# Mutating a minibinder against a Kineosporia DUF6924 protein

The starting design is a four-helix minibinder of 88 residues, and its target is a DUF6924 domain-containing protein from Kineosporia. All structures and binding outcomes here are computed predictions, not laboratory measurements.

Target: MLPITEDHLVIRTDFSDPSAWAAVQADLAQKWDDEFDIYVEIIDDPAYDGLGPEQFLAMAPADYPHQIVVLADSVTMADPERLLLVVSLEESDEEREAFLREHGYWDEETAAGGRGWENGWPQRGGVFRSTAPGVGAIAANLSVANMDLGEFATAVDEQGVFRNFENE

Starting design: MLTLEELKEKEKKLLEERKGDKDFVYRLLKRKEKFDKFKEEAKEKYGFSDEELEKIEQKVLDNFLAREIDGAPPKIDPIVKMVLRRKR

Folding the sequences together gives this model.
């Protein structure tokens, strides 16, 4: 079961290289802005060794408060930029449909119209890479409901990495 | 900037215009739900006044509508930093 914390989680999933992990922790100790630290809760527990997004999706309790979990995985440890994996905990298509039905915005005509969830926004289990300062920006904006996770997922650079918005 | 009442009316019109777009409707309603939860937590845990929360709501909604109507690029708004200062 994922721990319920005030801050978003960064979870270590590779324990093979202590020096690489120390560098990741140093990245997370930076400020993402001149004023603000990267507000995350770091989980350094060998019980999570080798786990991937599928396992964390299964561990999230029904009332889990955060839209993401962040992994420092084997790719992170080997990468020169130590890019972190952002895992979407957003609702599935079925859950989104249920939400719309509950609120009176789903009917047979809408369903028959053939439009899917077409905007390319990350749904449950979707992933993208981010720098540590990028995670800081994601966490801050999600915590206030100022932005949706999809806005970060569509703002990745040519290499598929979220780094920050240009006008920050 | 429009008042919060004016922004909510604009939001209501946009929802009516786009109610057949399930992705848009989901994002709009879900954002409202998430913001309402933030608002209650902010009042309880961090002592935000109703007036302060109204200003935050106004700015967050203005940003959302600018992105959805005008295609404004997403940005980190100073309102987020104001909230972070209170929490820390």
């Amino acid at each position: 079961m994922l721990p319920i914390t005030e801050d978003h989680l960064v979870i270590r999933t590779d324990f093979s290289d202590p020096s690489a992990w120390a560098a990741v922790q140093a990245d997370l100790a930076q400020k993402w802005d001149d004023e603000f630290d990267i507000y995350v809760e770091i989980i350094d527990d060998p019980a999570y060794d080798g786990l991937g997004p599928e396992q964390f999706l299964a561990m999230a309790p029904a009332d889990y408060p955060h839209q993401i979990v962040v992994l420092a995985d084997s790719v992170t440890m080997a990468d020169p930029e130590r890019l972190l994996l952002v895992v979407s905990l957003e609702e599935s298509d079925e859950e989104r449909e249920a939400f719309l039905r509950e609120h009176g915005y789903w009917d047979e005509e809408t369903a028959a119209g053939g439009r899917g969830w077409e905007n390319g926004w990350p749904q449950r289990g979707g992933v993208f890479r981010s720098t540590a300062p990028g995670v800081g920006a994601i966490a801050a904006n999600l915590s206030v409901a100022n932005m949706d996770l999809g806005e970060f997922a569509t703002a990745v650079d040519e290499q598929g990495v979220f780094r920050n918005f240009e006008n920050e | 900037m429009l008042t919060l009442e004016e922004l909510k009316e604009k939001e209501k019109k946009l929802l009516e215009e786009r109610k057949g777009d399930k992705d848009f409707v989901y994002r709009l309603l879900k954002r409202k739900e998430k913001f309402d939860k933030f608002k209650e937590e902010a009042k309880e845990k961090y002592g935000f006044s109703d007036e302060e929360l109204e200003k935050i709501e106004q700015k967050v909604l203005d940003n959302f509508l600018a992105r959805e109507i005008d295609g404004a690029p997403p940005k980190i708004d100073p309102i987020v930093k104001m909230v972070l200062r209170r929490k820390r």

Binder helix 2 runs from the target's aromatic F99, Y105 and W106 past its acidic E90, E91, D148 and E151. Helix 3 meets target N146, and helix 4 lies against target F36, Y39 and A140.

Each round mutates the template, meaning the best binder so far. Mutations carry forward only when they improve on it.

## Round 1: L29V, L84K

Binder L29 rests on target F99 and Y105, and L84 on target F36, Y39 and A140. Together, the mutations are expected to reduce affinity.

V29 keeps both partners, while K84 trades target A140 for a salt bridge to D7. A charge may be costly among aromatic rings, though the shorter valine could also contribute.

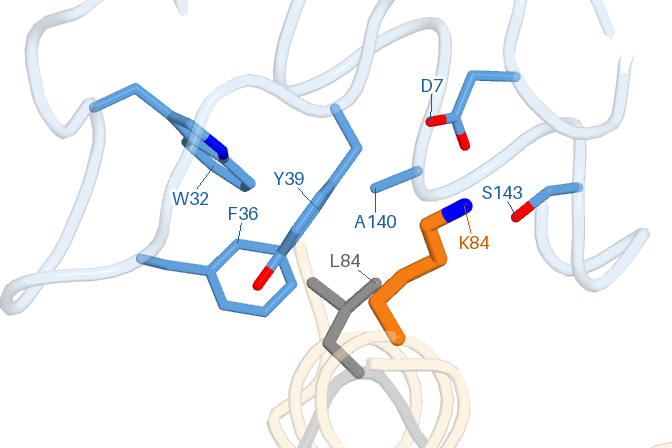
L84K near target D7, F36 and Y39, with the old side chain gray, the new one orange and target residues blue. In every panel, a dashed line is a polar contact in that particular model; the discussion ignores those that don't recur across predictions.

## Round 2: F38Y, K75Y

Binder F38 leans on target V144, while K75 only grazes target N141, N146, M147 and F165. The two tyrosines are predicted to destabilize the complex.

Neither finds a new partner. Elsewhere, binder K45 loses its salt bridge to target E6 and binder K87 gains one to D7, leaving no clear explanation.

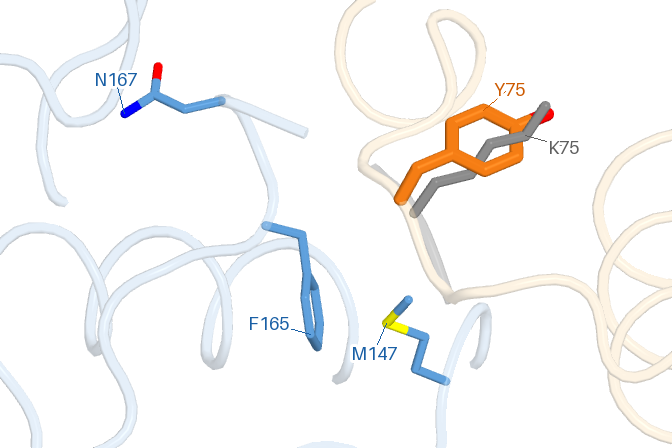
K75Y beside target M147, F165 and N167.

## Round 3: K22P, I76F

Binder K22 lies against target W106, G116 and W117, and I76 against target W32. Predicted affinity is about unchanged, so the template stays.

P22 exchanges target G116 for T110 and R115, and F76 adds target N141. Both keep their tryptophan contacts, which may be why the pair is tolerated.

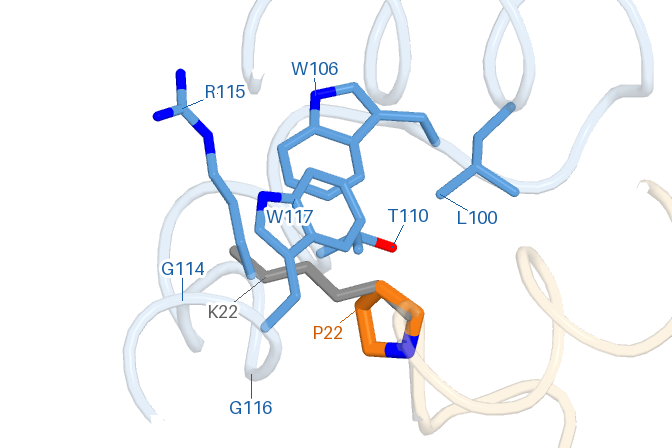
K22P among target W106, T110, R115 and W117.

## Round 4: K22V, R31V, F38Y, N63T

Binder R31 bridges to target D148 and E151, touches M147 and hydrogen-bonds to the backbone of A145 and N146. Binder N63 also bonds to N146, while K22 and F38 sit as before. This set is expected to hurt badly.

V22 meets target L100 and W106, and Y38 adds target A145, but V31 and T63 make almost no contact. Losing so many polar bonds is the likely cost.

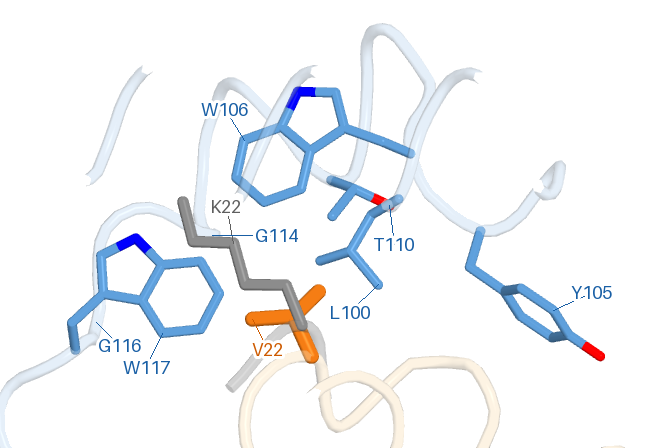
K22V near target L100, W106 and W117.

## Round 5: K34R, I76A, I79V, K87R

Binder K34 touches target Q67 and pairs with E90, and I76 meets target W32. Binder I79 and K87 make little or no contact. The mutations are expected to enhance affinity, and all four enter the template.

R34 keeps the same partners, and A76 and V79 only brush the target. R87 gains a salt bridge to target D7 and lies on Y39, a plausible but unisolated source of the gain.

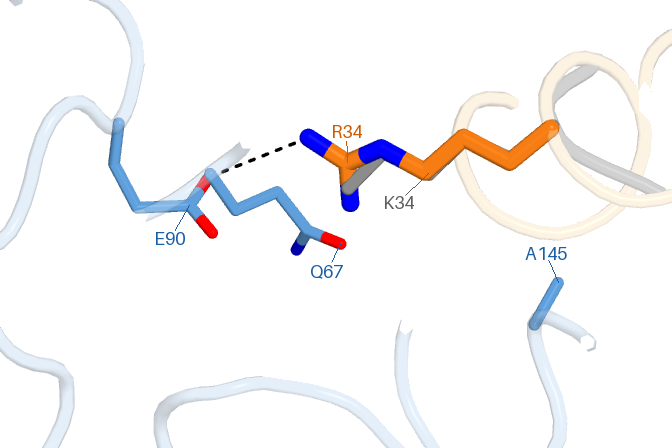
K34R with target Q67, E90 and A145.

## Round 6: E33V, V60E, R67K, R85M

Binder E33 skims target F99, V60 touches target N146, and R67 bonds to target E151 and the N146 backbone. Binder R85 pairs with target E35 and rests on F36. Predicted affinity falls with these mutations.

V33 settles on F99, but K67 loses the backbone bond and M85 the salt bridge. E60 stays on N146, which loses its bond to binder N63. Thinner polar bonding probably outweighs the added packing.

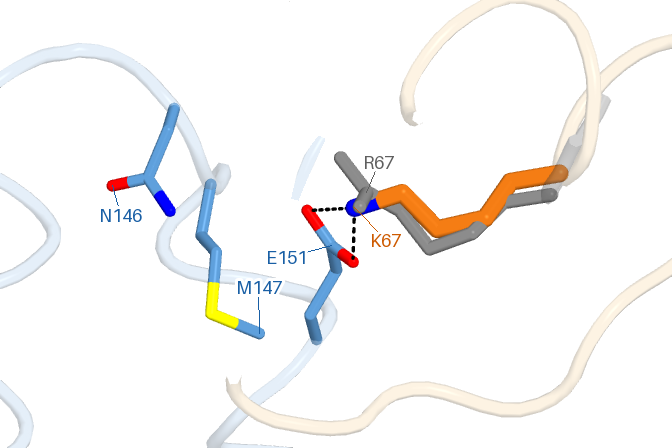
R67K beside target N146, M147 and E151.

## Round 7: D23E, L29I, R31Y, L84K

Binder D23 hardly reaches the target, L29 and L84 occupy their aromatic patches, and R31 holds target D148, E151 and nearby backbone. The combination is predicted to destabilize the complex severely.

E23 gains hydrogen bonds to target W121, I29 keeps its partners, and K84 bonds to target S143. Y31 loses the whole arginine network, a likely cause, although L84K was also part of round 1's setback.

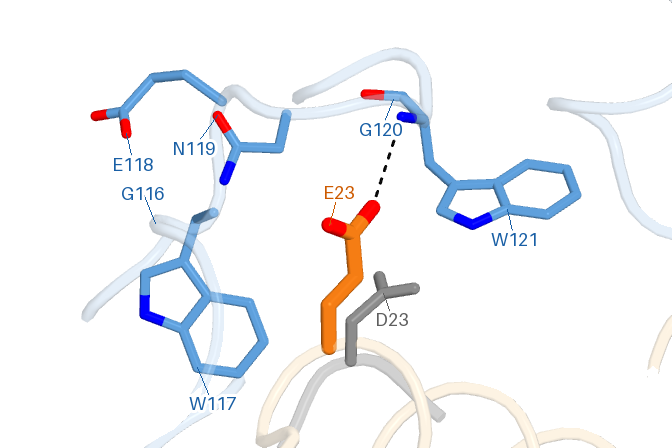
D23E near target W117 and W121.

## Round 8: E41K, D77K

Binder E41 has no stable partner, and D77 only brushes target N146. Reversing both charges is predicted to stabilize the complex, and both lysines join the template.

K77 forms a salt bridge with target D33 and touches E168, while K41 just reaches target E6. The backbones of binder K75 and A76 gain hydrogen bonds to target N146 and N141, respectively. Positive charge appears to suit these acidic surroundings.

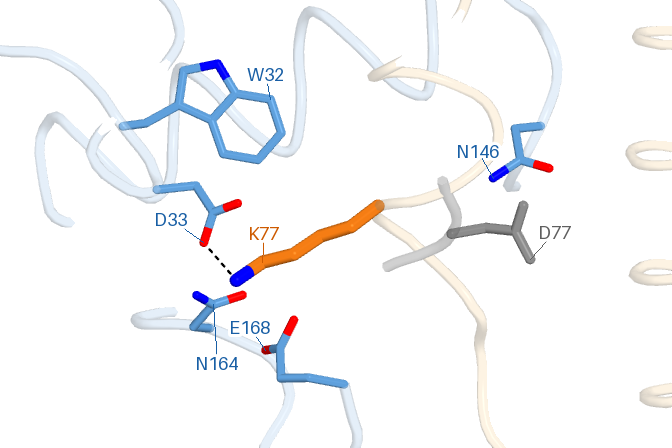
D77K with target D33, N146 and E168.

## Round 9: K30L, V80Y

Binder K30 pairs with target E91 and touches F99, while V80 fits against target W32, A140 and N141. A large drop in affinity is expected.

L30 keeps F99 but cannot form a salt bridge, and Y80 swaps target N141 for F36. The lost charge, the added bulk or both could be responsible.

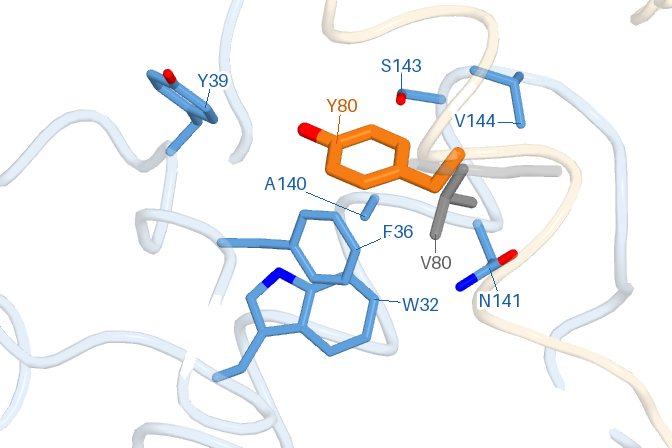
V80Y among target W32, F36, A140 and N141.

## Round 10: R31A, F35I

Binder R31 engages target M147, D148, E151 and the N146 backbone, and F35 covers target V144 and A145. Shrinking both is expected to hurt.

A31 loses contact, and I35 keeps only A145. Every variant lacking R31 so far fares worse, suggesting that its charged, hydrogen-bonding tip matters, though none changes it alone.

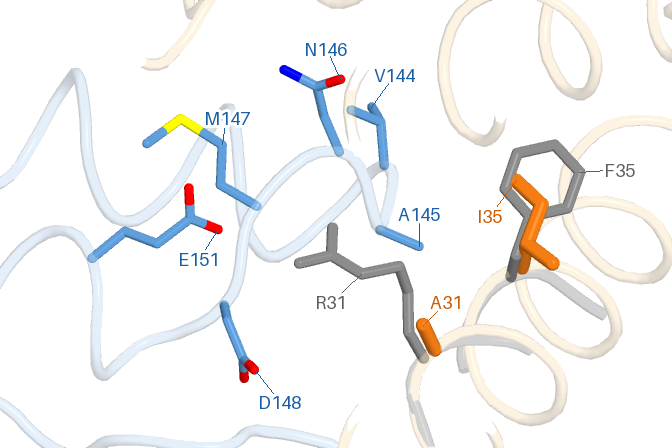
R31A and F35I facing target V144, A145, N146, D148 and E151.

## Round 11: L29V, K45R, N63L, V79T

Binder L29 touches target F99, H103 and Y105, and K45 pairs with target E6. Binder N63 and V79 both meet target N146. The complex is predicted to be about as stable as before, and the template is kept.

V29 loses H103, and R45 preserves the salt bridge. L63 gives up a hydrogen bond to N146 while T79 makes one, perhaps compensating. Tolerance of L29V here points toward L84K as the problem in round 1.

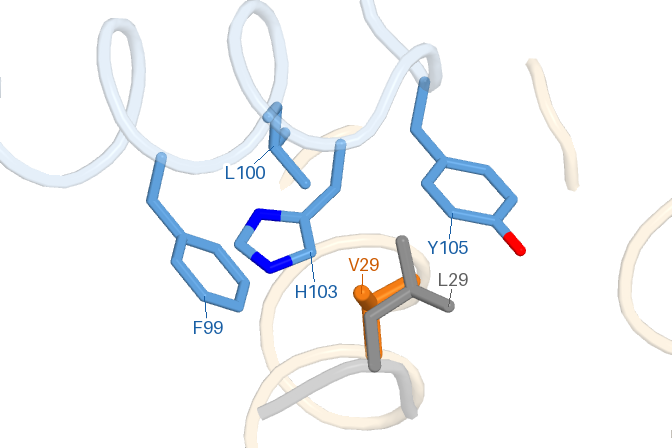
L29V against target F99, H103 and Y105.

## Round 12: V25F, V80M

Binder V25 sits on target L100 and Y105, and V80 on target W32, A140 and N141. Enlarging both is expected to reduce affinity.

M80 adds target F36 and V144, but F25 loses L100 and binder A76 loses its backbone bond to N141. Larger side chains may push neighboring contacts apart even as they make new ones.

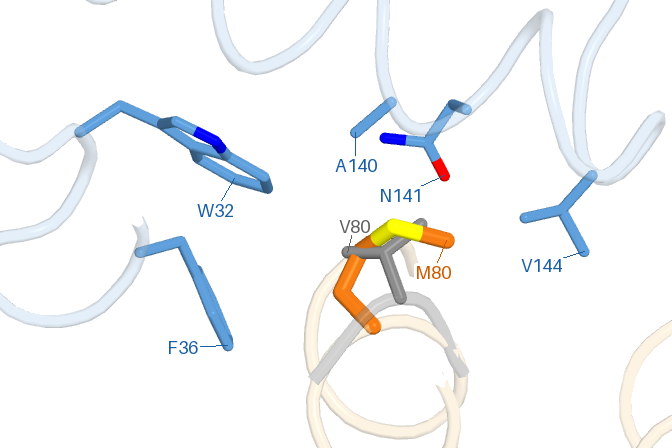
V80M among target W32, F36, A140, N141 and V144.

## Round 13: E33I, A76I

Binder E33 lightly touches target F99, while A76 meets target F165 and bonds to N141. These mutations are expected neither to help nor to hurt, and are not kept.

I33 rests on F99, and I76 adds target M147 and E168 while retaining its backbone bond. That bond needs no particular side chain, which may explain the tolerance.

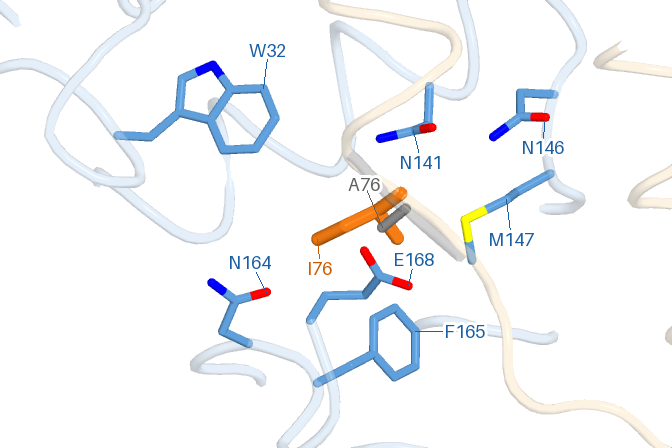
A76I near target N141, M147, F165 and E168.

## Round 14: K22V, R34T, P73H, V79Y

Binder K22 lies on target W106, G116 and W117, and R34 engages target Q67 and E90. Binder P73 has no lasting contact, and V79 touches target N146. The prediction is a much less stable complex.

V22 loses W117, T34 exchanges its partners for target A145, and H73 stays free. Y79 bonds to N146, but binder K75 and A76 lose their backbone bonds. Those losses and the missing E90 salt bridge are plausible causes.

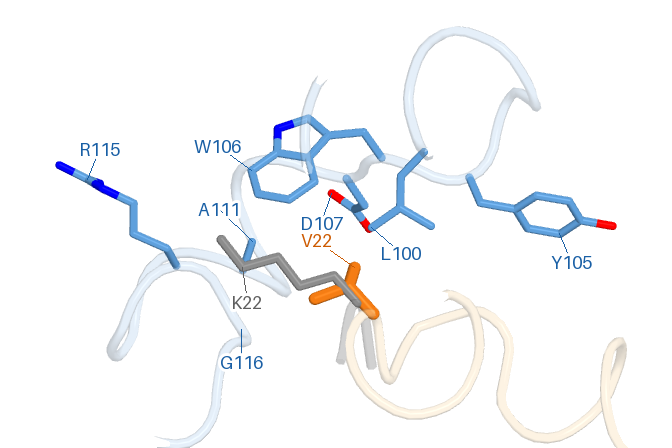
K22V beside target W106 and G116.

## Round 15: D21S, F38L, I56Q, K77R

Binder D21 pairs with target R115, and K77 meets target D33 and E168. Binder F38 covers target V144, which binder I56 just reaches. This set is expected to reduce affinity sharply.

S21 and Q56 hold no partner, while L38 stays on V144. R77 bridges to target D33 and E35, but binder R85 loses its own bridge to E35. The new pairing may merely displace an old one, leaving the loss at R115 uncompensated.

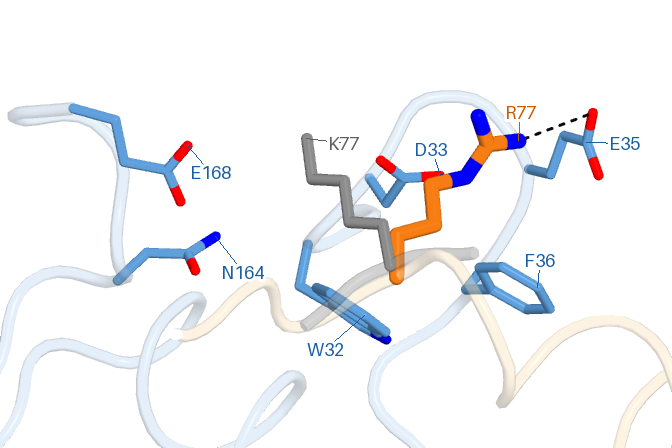
K77R with target D33, E35 and E168.

## Round 16: V25W, V83Y

Binder V25 contacts target L100 and Y105, and V83 contacts target V144. The aromatic replacements are predicted to destabilize the complex.

Y83 gains no partner, W25 loses L100, and binder L15 comes away from Y105. As in round 12, a large ring at position 25 seems to fit less well than valine.

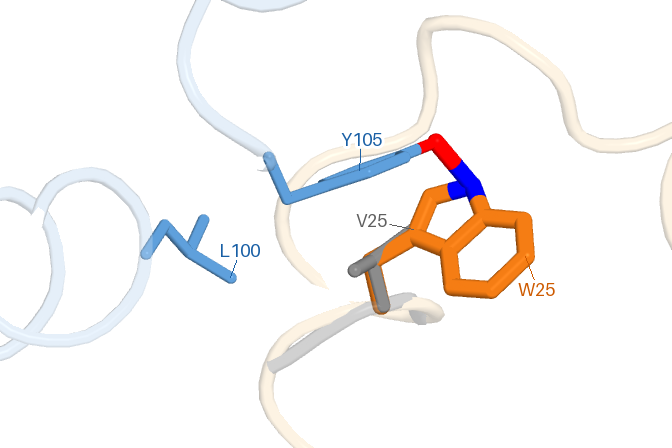
V25W against target L100 and Y105.

## Round 17: A76L, V79S, K81E, V83I

Binder A76 meets target N141 and F165, while V79 and V83 touch target N146 and V144, respectively. Binder K81 pairs with target D33 and rests on F36. Little change in affinity is expected, so the template stands.

L76 adds target M147 and F152, and S79 hydrogen-bonds to N146. E81 loses the salt bridge and I83 loosens from V144, so gains and losses may cancel.

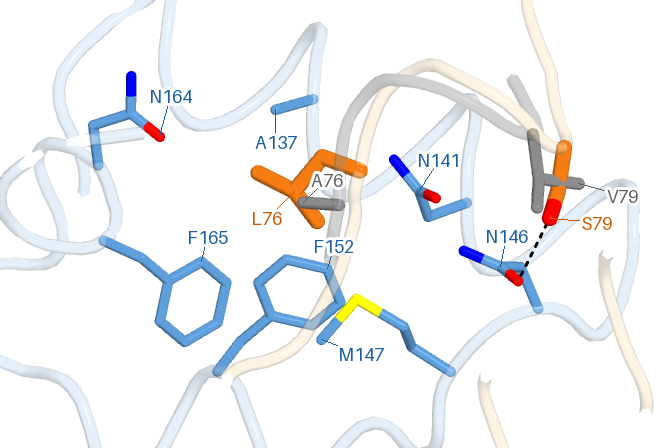
A76L and V79S near target N141, N146, M147, F152 and F165.

## The final design and what the target wants

The best design is the template from round 8, which carries K34R, E41K, I76A, D77K, I79V and K87R. It is predicted to bind better than the start, with a confidently modelled interface.

Final design: MLTLEELKEKEKKLLEERKGDKDFVYRLLKRKERFDKFKEKAKEKYGFSDEELEKIEQKVLDNFLAREIDGAPPKAKPVVKMVLRRRR

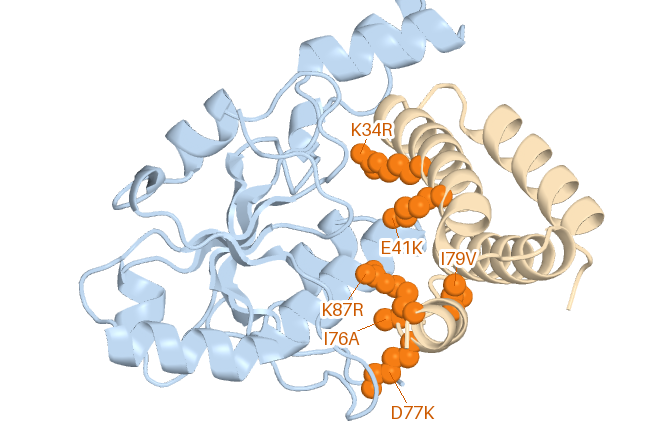
The final complex, with the target pale blue, the binder pale orange and side chains that differ from the start as orange spheres.

Because the mutations come in groups, the preference at any one position is an inference. Overall, the predictions favor positive charge facing the target's acidic residues. The best-supported case is binder R31, which reaches target D148, E151 and the N146 backbone together. Binder K30, R34, R67, K77, R85 and R87 pair with target E91, E90, E151, D33, E35 and D7, respectively. Binder D21 supplies the opposite charge where the target offers R115.

On the nonpolar patches, the predictions favor modest aliphatic side chains: binder V25 and L29 by target Y105, and binder V80 and L84 by target W32. They also appear to favor backbone hydrogen bonds from binder positions 75 and 76 to target N146 and N141. Position 76 accepts several hydrophobic sizes, and position 79 accepts small polar residues.

The changes to avoid, as far as these predictions go, are replacing binder R31, removing the charge at 30 or 34, putting lysine at 84, and adding bulk at 25 or 80.